Q: What is the target, and where does the binder sit?

A: It is the sulfur carrier subunit of molybdopterin synthase from an Acidobacteriota bacterium. The binder, a nanobody, is modelled against strand residues, a short helical stretch and neighbouring loops. Every structure and binding outcome here comes from prediction, and none from measurement.

Q: The target sequence is: MPVKVMIPSPLRPYAGKRDSAEFSARTVGEALGHLTTEFAELRKHLFTEDGKLRSFVNVYVNDEDIRYLAKENTPTKDGDTISIIPSIAGGASTGVVSGPGTGRSRRREESLFAACSCKSNWNLKE

The starting nanobody is: DVQLQASGGGSVQAGGSLRLSCVASQNVSNFKTLGWYRQVPGSQRERVALIAKDFRDLAGSVEGRFTISRDNAKNSIYLQMNNLKPEDSAVYYCRAVLGGPYWGQGTQVTVSS

Structure prediction before any mutation:
Amino acid sequence: MPVKVMIPSPLRPYAGKRDSAEFSARTVGEALGHLTTEFAELRKHLFTEDGKLRSFVNVYVNDEDIRYLAKENTPTKDGDTISIIPSIAGGASTGVVSGPGTGRSRRREESLFAACSCKSNWNLKE
Amino acid sequence: DVQLQASGGGSVQAGGSLRLSCVASQNVSNFKTLGWYRQVPGSQRERVALIAKDFRDLAGSVEGRFTISRDNAKNSIYLQMNNLKPEDSAVYYCRAVLGGPYWGQGTQVTVSS
């Protein structure tokens, strides 16, 4: 069984609208490398120009945060699941925004881009 | 240890709705991840919904139909399932992670065409 990479909904437009992809990989970094090779648009959303994971991108292997393991060198085996979890600053955790009943699905897309404002660090790190 | 009690399953017609509940034996804010998985006999469990810190997500197959939520005061998580389809029939398990994974006992959902 390959390693399965779960793609979060904000990133699925850059991954052919898929919610997952499977790769043969021995480490988390290798699996993410295969993912960004198959879906080149994902690379800039996951990695800095230096090739490091962006600080607002959390990666879990079988629900263990790789920051507490060997980071990108964390070993993987067949059947493992890798989850890509973007950090969302602000309003998602407490229900501050009225739920999905607002009728504005464009708001969710705007929140995706606004939540990714951390990747535009120079403008929003105030 | 952590105990999870799942409930709310049942039989419904296609297009119907159900709400699953999972009560934890401790504060659900303590867990690193919370989620719902489902399994049909002979298959692996598949993740349907996730809460990780402030992030919530749904599998593509249920996006727009299901909603995951958390009520810290009741130590509970919920899965609201709308517009159910026969392919949603499965045993649904809640899962919580704190150091290691903990699973609820499962609750059956059956959707008739």

Numbering is sequential along each chain, and the parent sequence means the best design so far. The first trial combines p.Thr33Tyr in CDR1 with p.Asp54Glu in CDR2. Binder Thr33 rests on target Tyr60, while Asp54 grazes target Ile88. Should this variant bind worse?

A: No, it is predicted to bind better, and both replacements carry forward. The pose shifts, and binder Lys53 no longer sits near the like-charged target Arg67. Tyr33 contacts target Tyr60, Asp63 and Ile85, hydrogen bonding to Asp63, while Glu54 still grazes Ile88. The ring's reach may help, but its effect is not isolated.

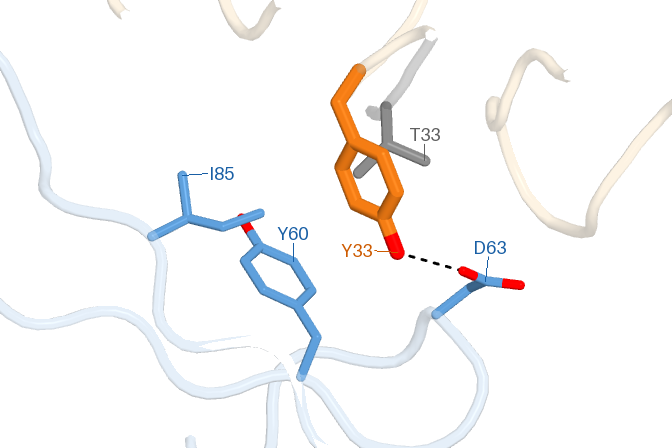
Here p.Thr33Tyr is shown with the old side chain gray, the new one orange, and target Tyr60, Asp63 and Ile85 blue. Throughout, dashed lines are the polar contacts of just the one model drawn; a bond that most other predictions lack is treated as absent in the text.

Q: Next, p.Tyr33His changes that ring lying against target Tyr60, Asp63 and Ile85. Does binding match, exceed or fall short of the parent sequence's?

A: It exceeds it in the prediction, so His33 is kept. It preserves those contacts and the hydrogen bond, and binder Ala52 regains contact with target Ile85. A smaller polar ring probably fits more comfortably.

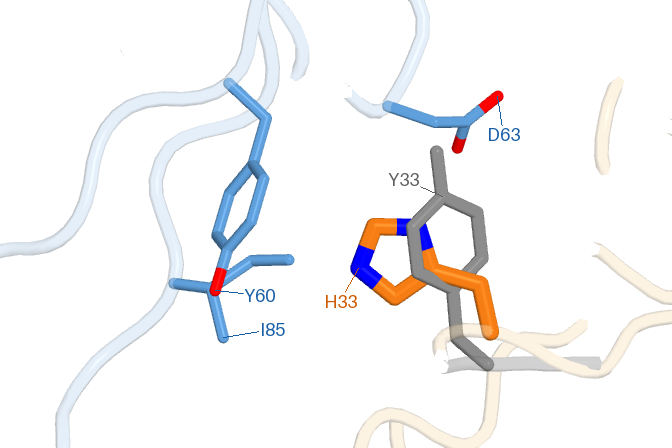
An overlay shows p.Tyr33His beside target Tyr60, Asp63 and Ile85.

Q: In CDR3, p.Gly99Asn replaces a glycine that brushes target Glu64. Is binding up, down or flat?

A: Flat, as modelled, so the parent sequence stays. Asn99 finds no lasting partner, which may be why it adds nothing.

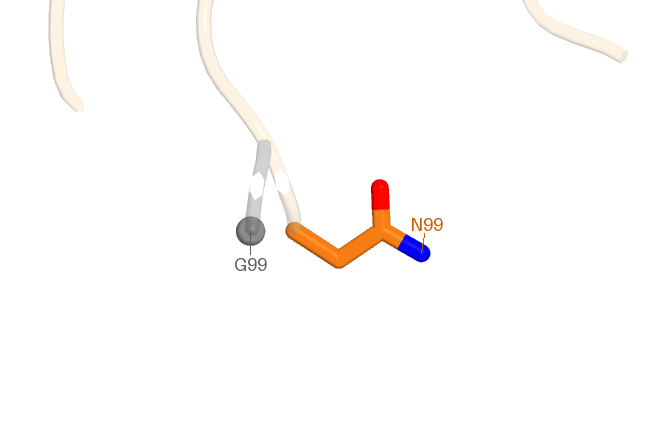
An overlay shows p.Gly99Asn, with no target residue near enough to draw.

Q: Take p.His33Thr, p.Arg56Pro and p.Leu58Tyr. His33 contacts target Tyr60, Asp63 and Ile85, Arg56 has no regular partner, and Leu58's backbone hydrogen bonds to target Arg12. Does affinity improve?

A: No, predicted affinity drops sharply, and no reliable pose emerges. Losing the ring or constraining CDR2 with proline could each contribute.

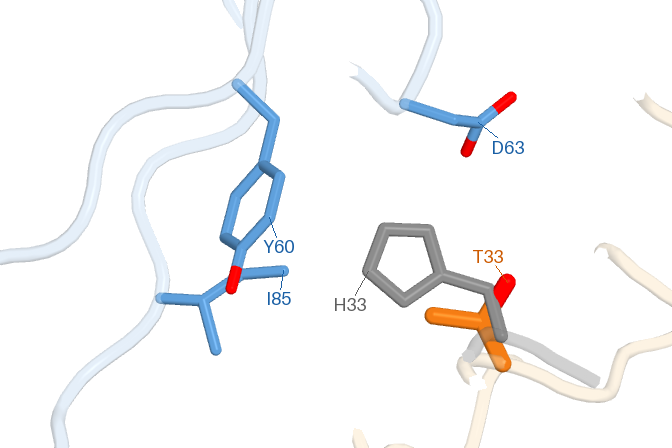
On the earlier pose, p.His33Thr appears with target Tyr60, Asp63 and Ile85.

Q: Binder Phe55 nestles among target Pro8, Pro10, Ile85, Pro86 and Ile88. With p.Phe55Met, plus p.His33Glu by target Asp63 and p.Gly99Thr by target Glu64, is binding tightened or loosened?

A: Greatly loosened, by the look of the prediction, with the binder's placement uncertain. Glutamate may repel Asp63, and methionine lacks a flat face to lay against prolines.

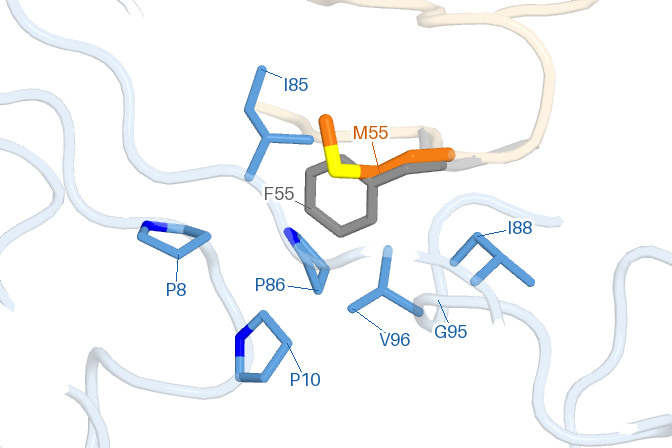
On the earlier pose, p.Phe55Met appears among target Pro8, Pro10, Ile85, Pro86 and Ile88.

Q: Binder Lys32 hydrogen bonds to target Asp63's backbone, Ala52 touches target Ile85, and Phe55 covers the proline-rich patch. Should p.Lys32Arg, p.Ala52Val and p.Phe55Arg together worsen binding?

A: Yes, it is expected to be far worse, and no pose is dependable. Placing a charge on that nonpolar patch is a plausible cause, though the replacements cannot be separated.

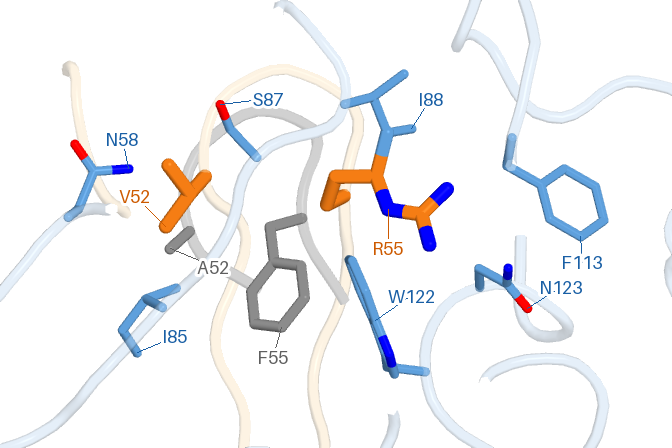
Both p.Phe55Arg and p.Ala52Val appear near target Asn58, Ile85, Ser87 and Ile88.

Q: Binder Ala59 skims target Arg12 and Asp19, as Gly99 does target Glu64. Does p.Ala59Lys with p.Gly99Asn retain, exceed or fall short of the parent sequence's binding?

A: It is predicted to fall far short, without a settled pose. Asn99 alone is neutral, so suspicion falls on lysine, long and positive beside Arg12.

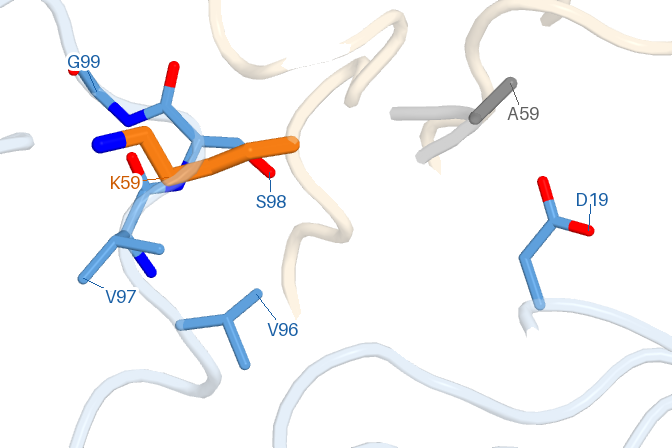
On the earlier pose, p.Ala59Lys appears near target Asp19 and Val96.

Q: Binder Glu54 leans on target Ile88, while Arg56 lacks a stable contact. Up, down or flat for p.Glu54Asp with p.Arg56Ile?

A: Computed binding is steeply down, with no trustworthy pose. The contacts do not explain so large a loss.

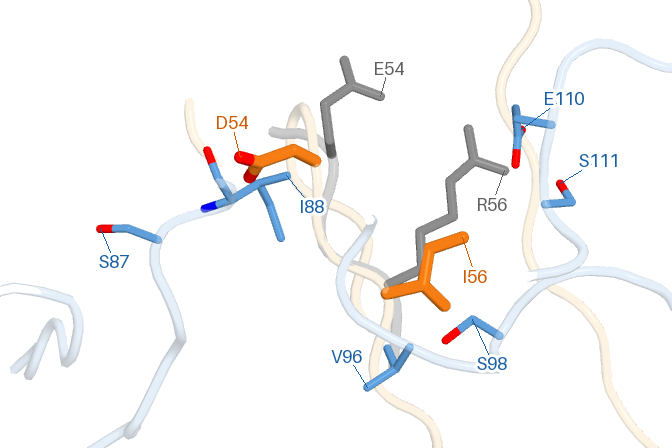
On the earlier pose, p.Glu54Asp and p.Arg56Ile appear near target Ser87 and Ile88.

Q: Do p.Ala52Thr and p.Ala59Val improve affinity? The first alanine sits against target Ile85, and the second just reaches target Arg12 and Asp19.

A: No, modelled affinity drops. Thr52 only grazes Ile85, and Val59 brushes target Met6, Arg12 and Asp19. Binder Lys32 loses its bond to target Asp63, and Phe55 its contact with target Ile88. The branched side chains may unsettle CDR2, and a hydroxyl may suit Ile85 poorly.

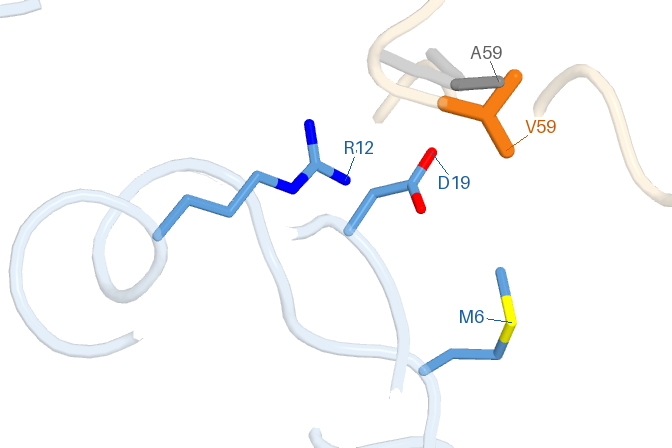
This view shows p.Ala59Val with target Met6, Arg12 and Asp19.

Q: Binder Asp57 hydrogen bonds to target Ser9 and forms a salt bridge with target Arg12, while Lys32 and Val97 meet target Asp63. Do p.Lys32Tyr, p.Asp57Ala and p.Val97Tyr tighten or loosen binding?

A: They loosen it greatly in the prediction, leaving the pose unresolved. Alanine cannot supply Asp57's polar interactions, and the tyrosines might crowd Asp63.

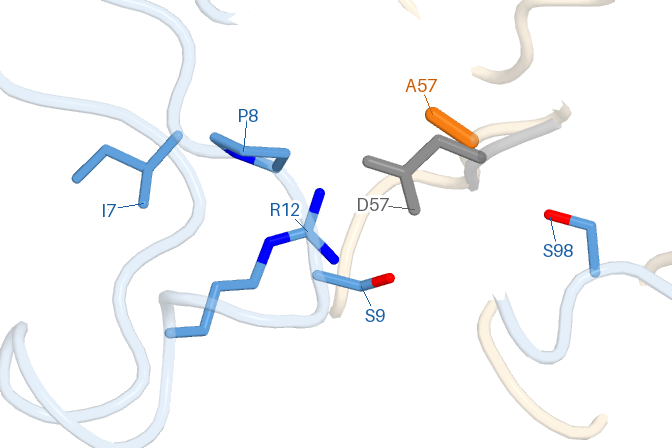
On the earlier pose, p.Asp57Ala appears with target Pro8, Ser9 and Arg12.

Q: Consider p.Phe55Gln at the proline-rich patch, p.Leu58Phe at the backbone bond to target Arg12, and p.Gly99Leu by target Glu64. Should this bind worse?

A: Yes, far worse by prediction, with no convincing placement. A polar amide is probably a poor substitute for Phe55's ring, although its companions may contribute.

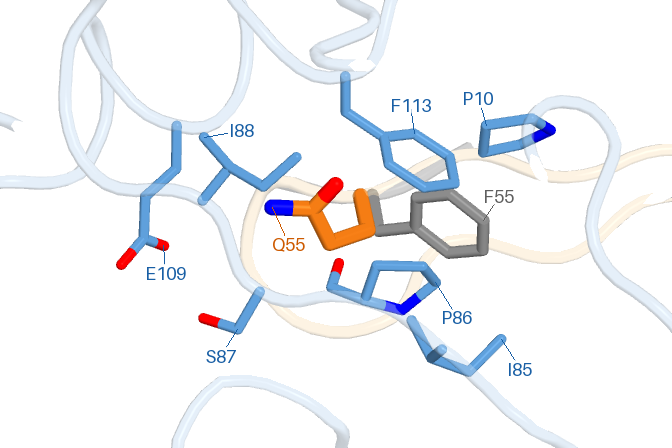
This view shows p.Phe55Gln with target Pro10, Ile85, Pro86 and Ile88.

Q: Now p.Phe55Val alters that same contact, and p.Ala59Lys the light touch on target Arg12 and Asp19. Does binding hold, exceed the parent sequence's or fall short?

A: It falls far short, as computed, and the pose is uncertain. Valine may be too short to cover the patch, but Lys59 is already suspect.

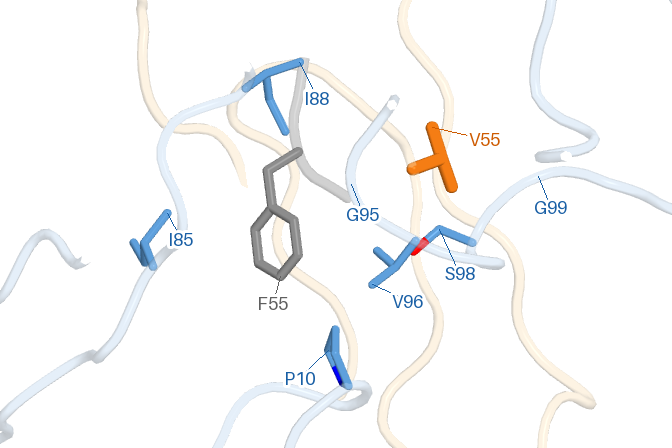
On the earlier pose, p.Phe55Val appears with target Pro10, Ile85 and Ile88.

Q: Binder His33 spans target Tyr60, Asp63 and Ile85, whereas Leu98 has no lasting partner. Up, down or flat for p.His33Thr with p.Leu98Arg?

A: Down, in the prediction. The pose shifts, and Thr33 still touches Tyr60 and Asp63 but loses Ile85 and the hydrogen bond. Binder Lys32's bond also goes. Arg98 makes no consistent contact, so the missing ring seems the likelier cause.

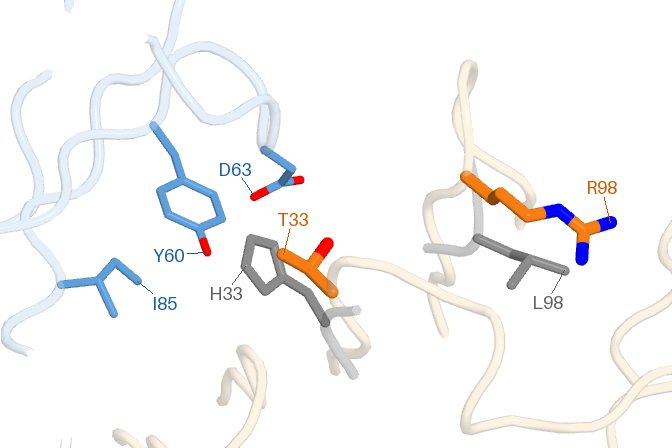
Both p.His33Thr and p.Leu98Arg appear with target Tyr60, Asp63 and Ile85.

Q: Binder Leu50 and Ala52 lie against target Ile85, and Glu54 against target Ile88. Do p.Leu50Ile, p.Ala52Val and p.Glu54Asp improve affinity?

A: Yes, predicted affinity improves, and this becomes the parent sequence. Val52 reaches target Tyr60 as well as Ile85, Ile50 only skims Ile85, and Asp54 keeps Ile88. Binder Lys32 and His33 each lose a hydrogen bond to target Asp63, though His33 now bonds to its backbone. Valine's nonpolar packing may outweigh those losses, but no trial isolates it.

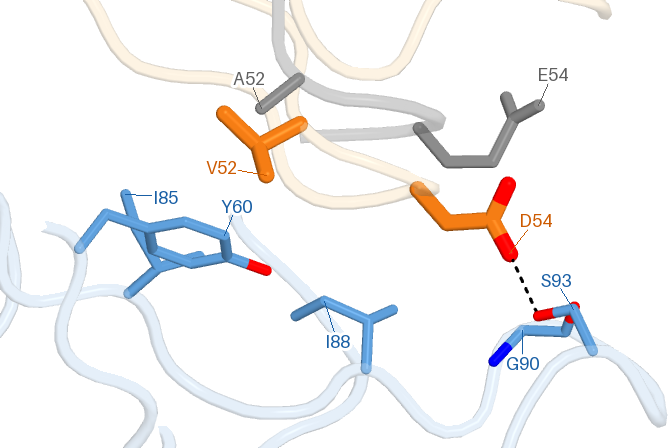
Both p.Ala52Val and p.Glu54Asp appear with target Tyr60, Ile85 and Ile88.

Q: Binder Leu58 holds target Arg12 through its backbone. With p.Leu58Trp, is binding tightened or loosened?

A: Seemingly neither, as modelled, so leucine stays. Trp58 keeps that bond and adds contact with target Ser9, while binder Glu63 loses its salt bridge to Arg12. Gain and loss may cancel.

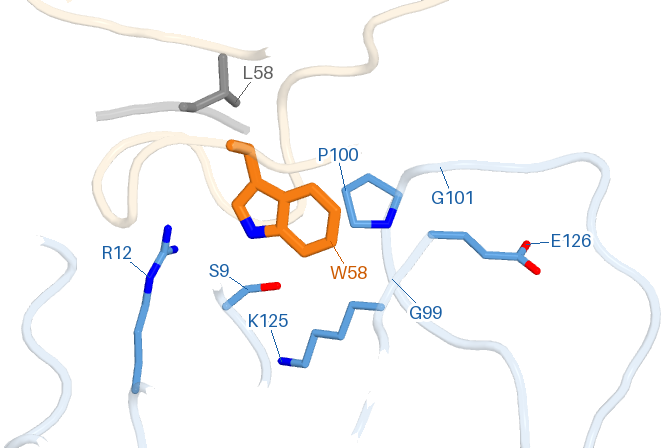
This view shows p.Leu58Trp with target Ser9 and Arg12.

Q: Binder His33 now meets target Tyr60 and Asp63, and Arg56 still has no fixed partner. Should p.His33Thr with p.Arg56Ile bind worse than the parent sequence?

A: Yes, it is predicted to bind worse. The binder shifts, Thr33 hardly reaches Asp63, and Ile56 gains no lasting contact. Threonine again seems too small to replace the ring, though Ile56 may share responsibility.

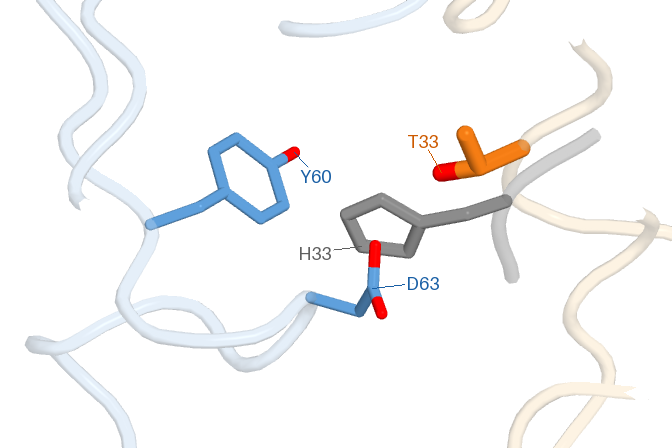
This view shows p.His33Thr with target Tyr60 and Asp63.

Q: With p.Phe55Met at the proline-rich patch and p.Val97Gly at the contact with target Asp63, does binding match, exceed or fall short of the parent sequence's?

A: It is expected to fall far short, with no credible pose. Both replacements probably sacrifice packing, and glycine may also make CDR3 floppier.

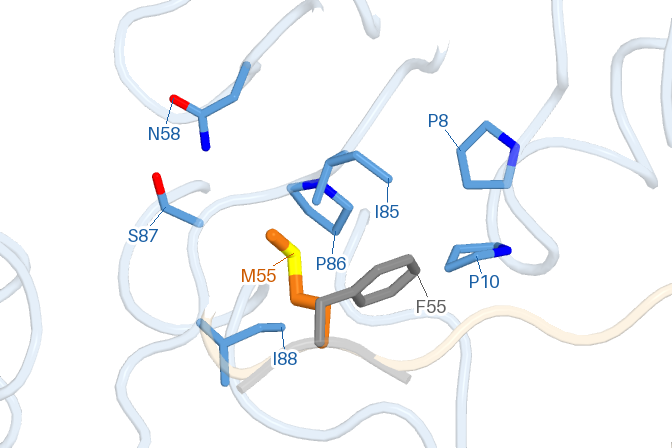
On the earlier pose, p.Phe55Met appears with target Pro8, Pro10, Ile85 and Ile88.

Q: Binder Arg56 holds nothing steadily on the target, and Ala59 brushes target Arg12 and Asp19. Up, down or flat for p.Arg56Pro with p.Ala59Ser?

A: Predicted binding is far down. Contacts at those positions are unchanged, yet the pose moves and binder Asp57 loses a hydrogen bond to target Ser9. Proline may distort the backbone between binder Phe55 and Asp57.

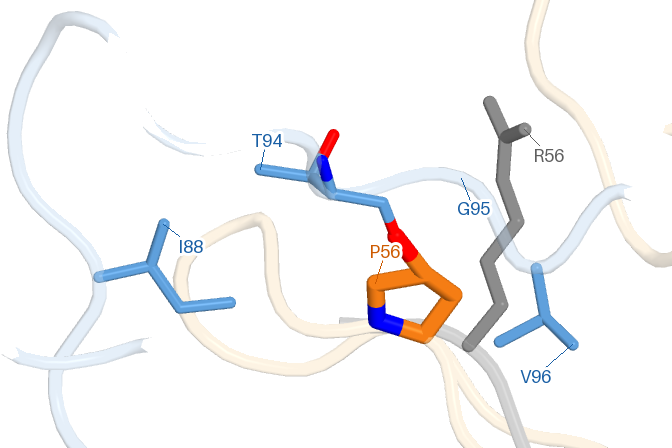
This view shows p.Arg56Pro with target Ile88, Thr94, Gly95 and Val96.

Q: Do p.His33Val, p.Asp54Gln and p.Phe55Met improve affinity? The old residues touch target Tyr60 and Asp63, target Ile88, and the proline-rich patch, respectively.

A: No, computed affinity drops heavily, and the binder cannot be placed reliably. Removing both rings likely costs too much packing, while glutamine's part is unknown.

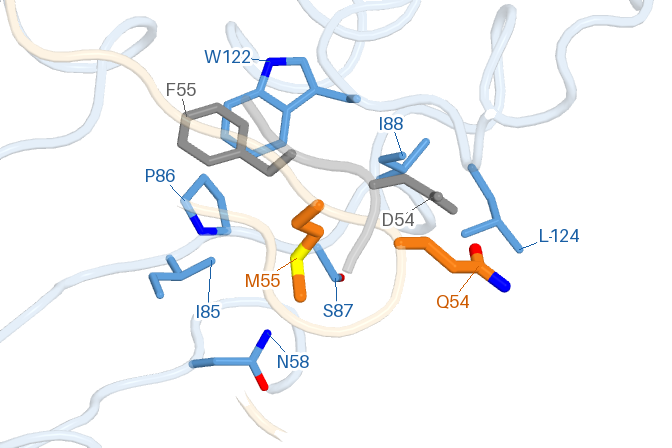
Both p.Phe55Met and p.Asp54Gln appear near target Ile85, Pro86 and Ile88.

Q: Which design comes out best overall?

A: The one carrying p.Thr33His, p.Leu50Ile and p.Ala52Val, with position 54 back to aspartate. It is predicted to bind far better than the start, with moderate confidence in its interface.

Its sequence is: DVQLQASGGGSVQAGGSLRLSCVASQNVSNFKHLGWYRQVPGSQRERVAIIVKDFRDLAGSVEGRFTISRDNAKNSIYLQMNNLKPEDSAVYYCRAVLGGPYWGQGTQVTVSS

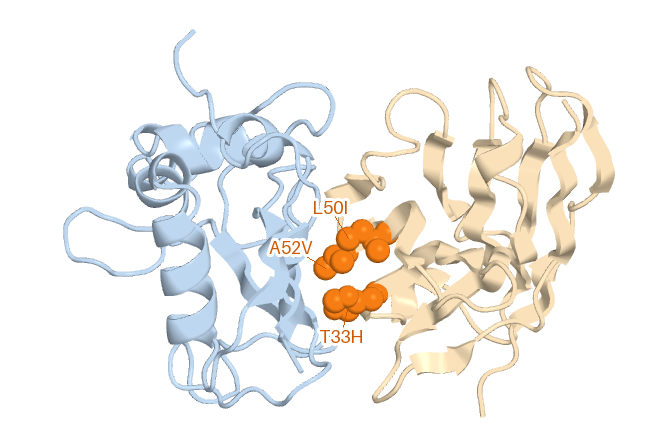
The whole complex shows the target in pale blue, the binder in pale orange, and side chains differing from the start as orange spheres.

Q: What does this target want from a binder?

A: The predictions favor a compact polar ring at binder position 33, against target Tyr60 and Asp63, and a small nonpolar side chain such as valine at 52, against target Tyr60 and Ile85. They favor keeping Phe55 on the proline and isoleucine patch and Asp57 against target Ser9 and Arg12, although neither is ever replaced alone. Binder Arg47, Glu63 and Arg95 add polar links to target Ser83, Arg12 and Asp63, respectively, but their importance is untested.

Judging from combined replacements, the predictions argue against losing the rings at binder positions 33 or 55, removing the acid at 57, putting proline or isoleucine at 56, or enlarging Ala59.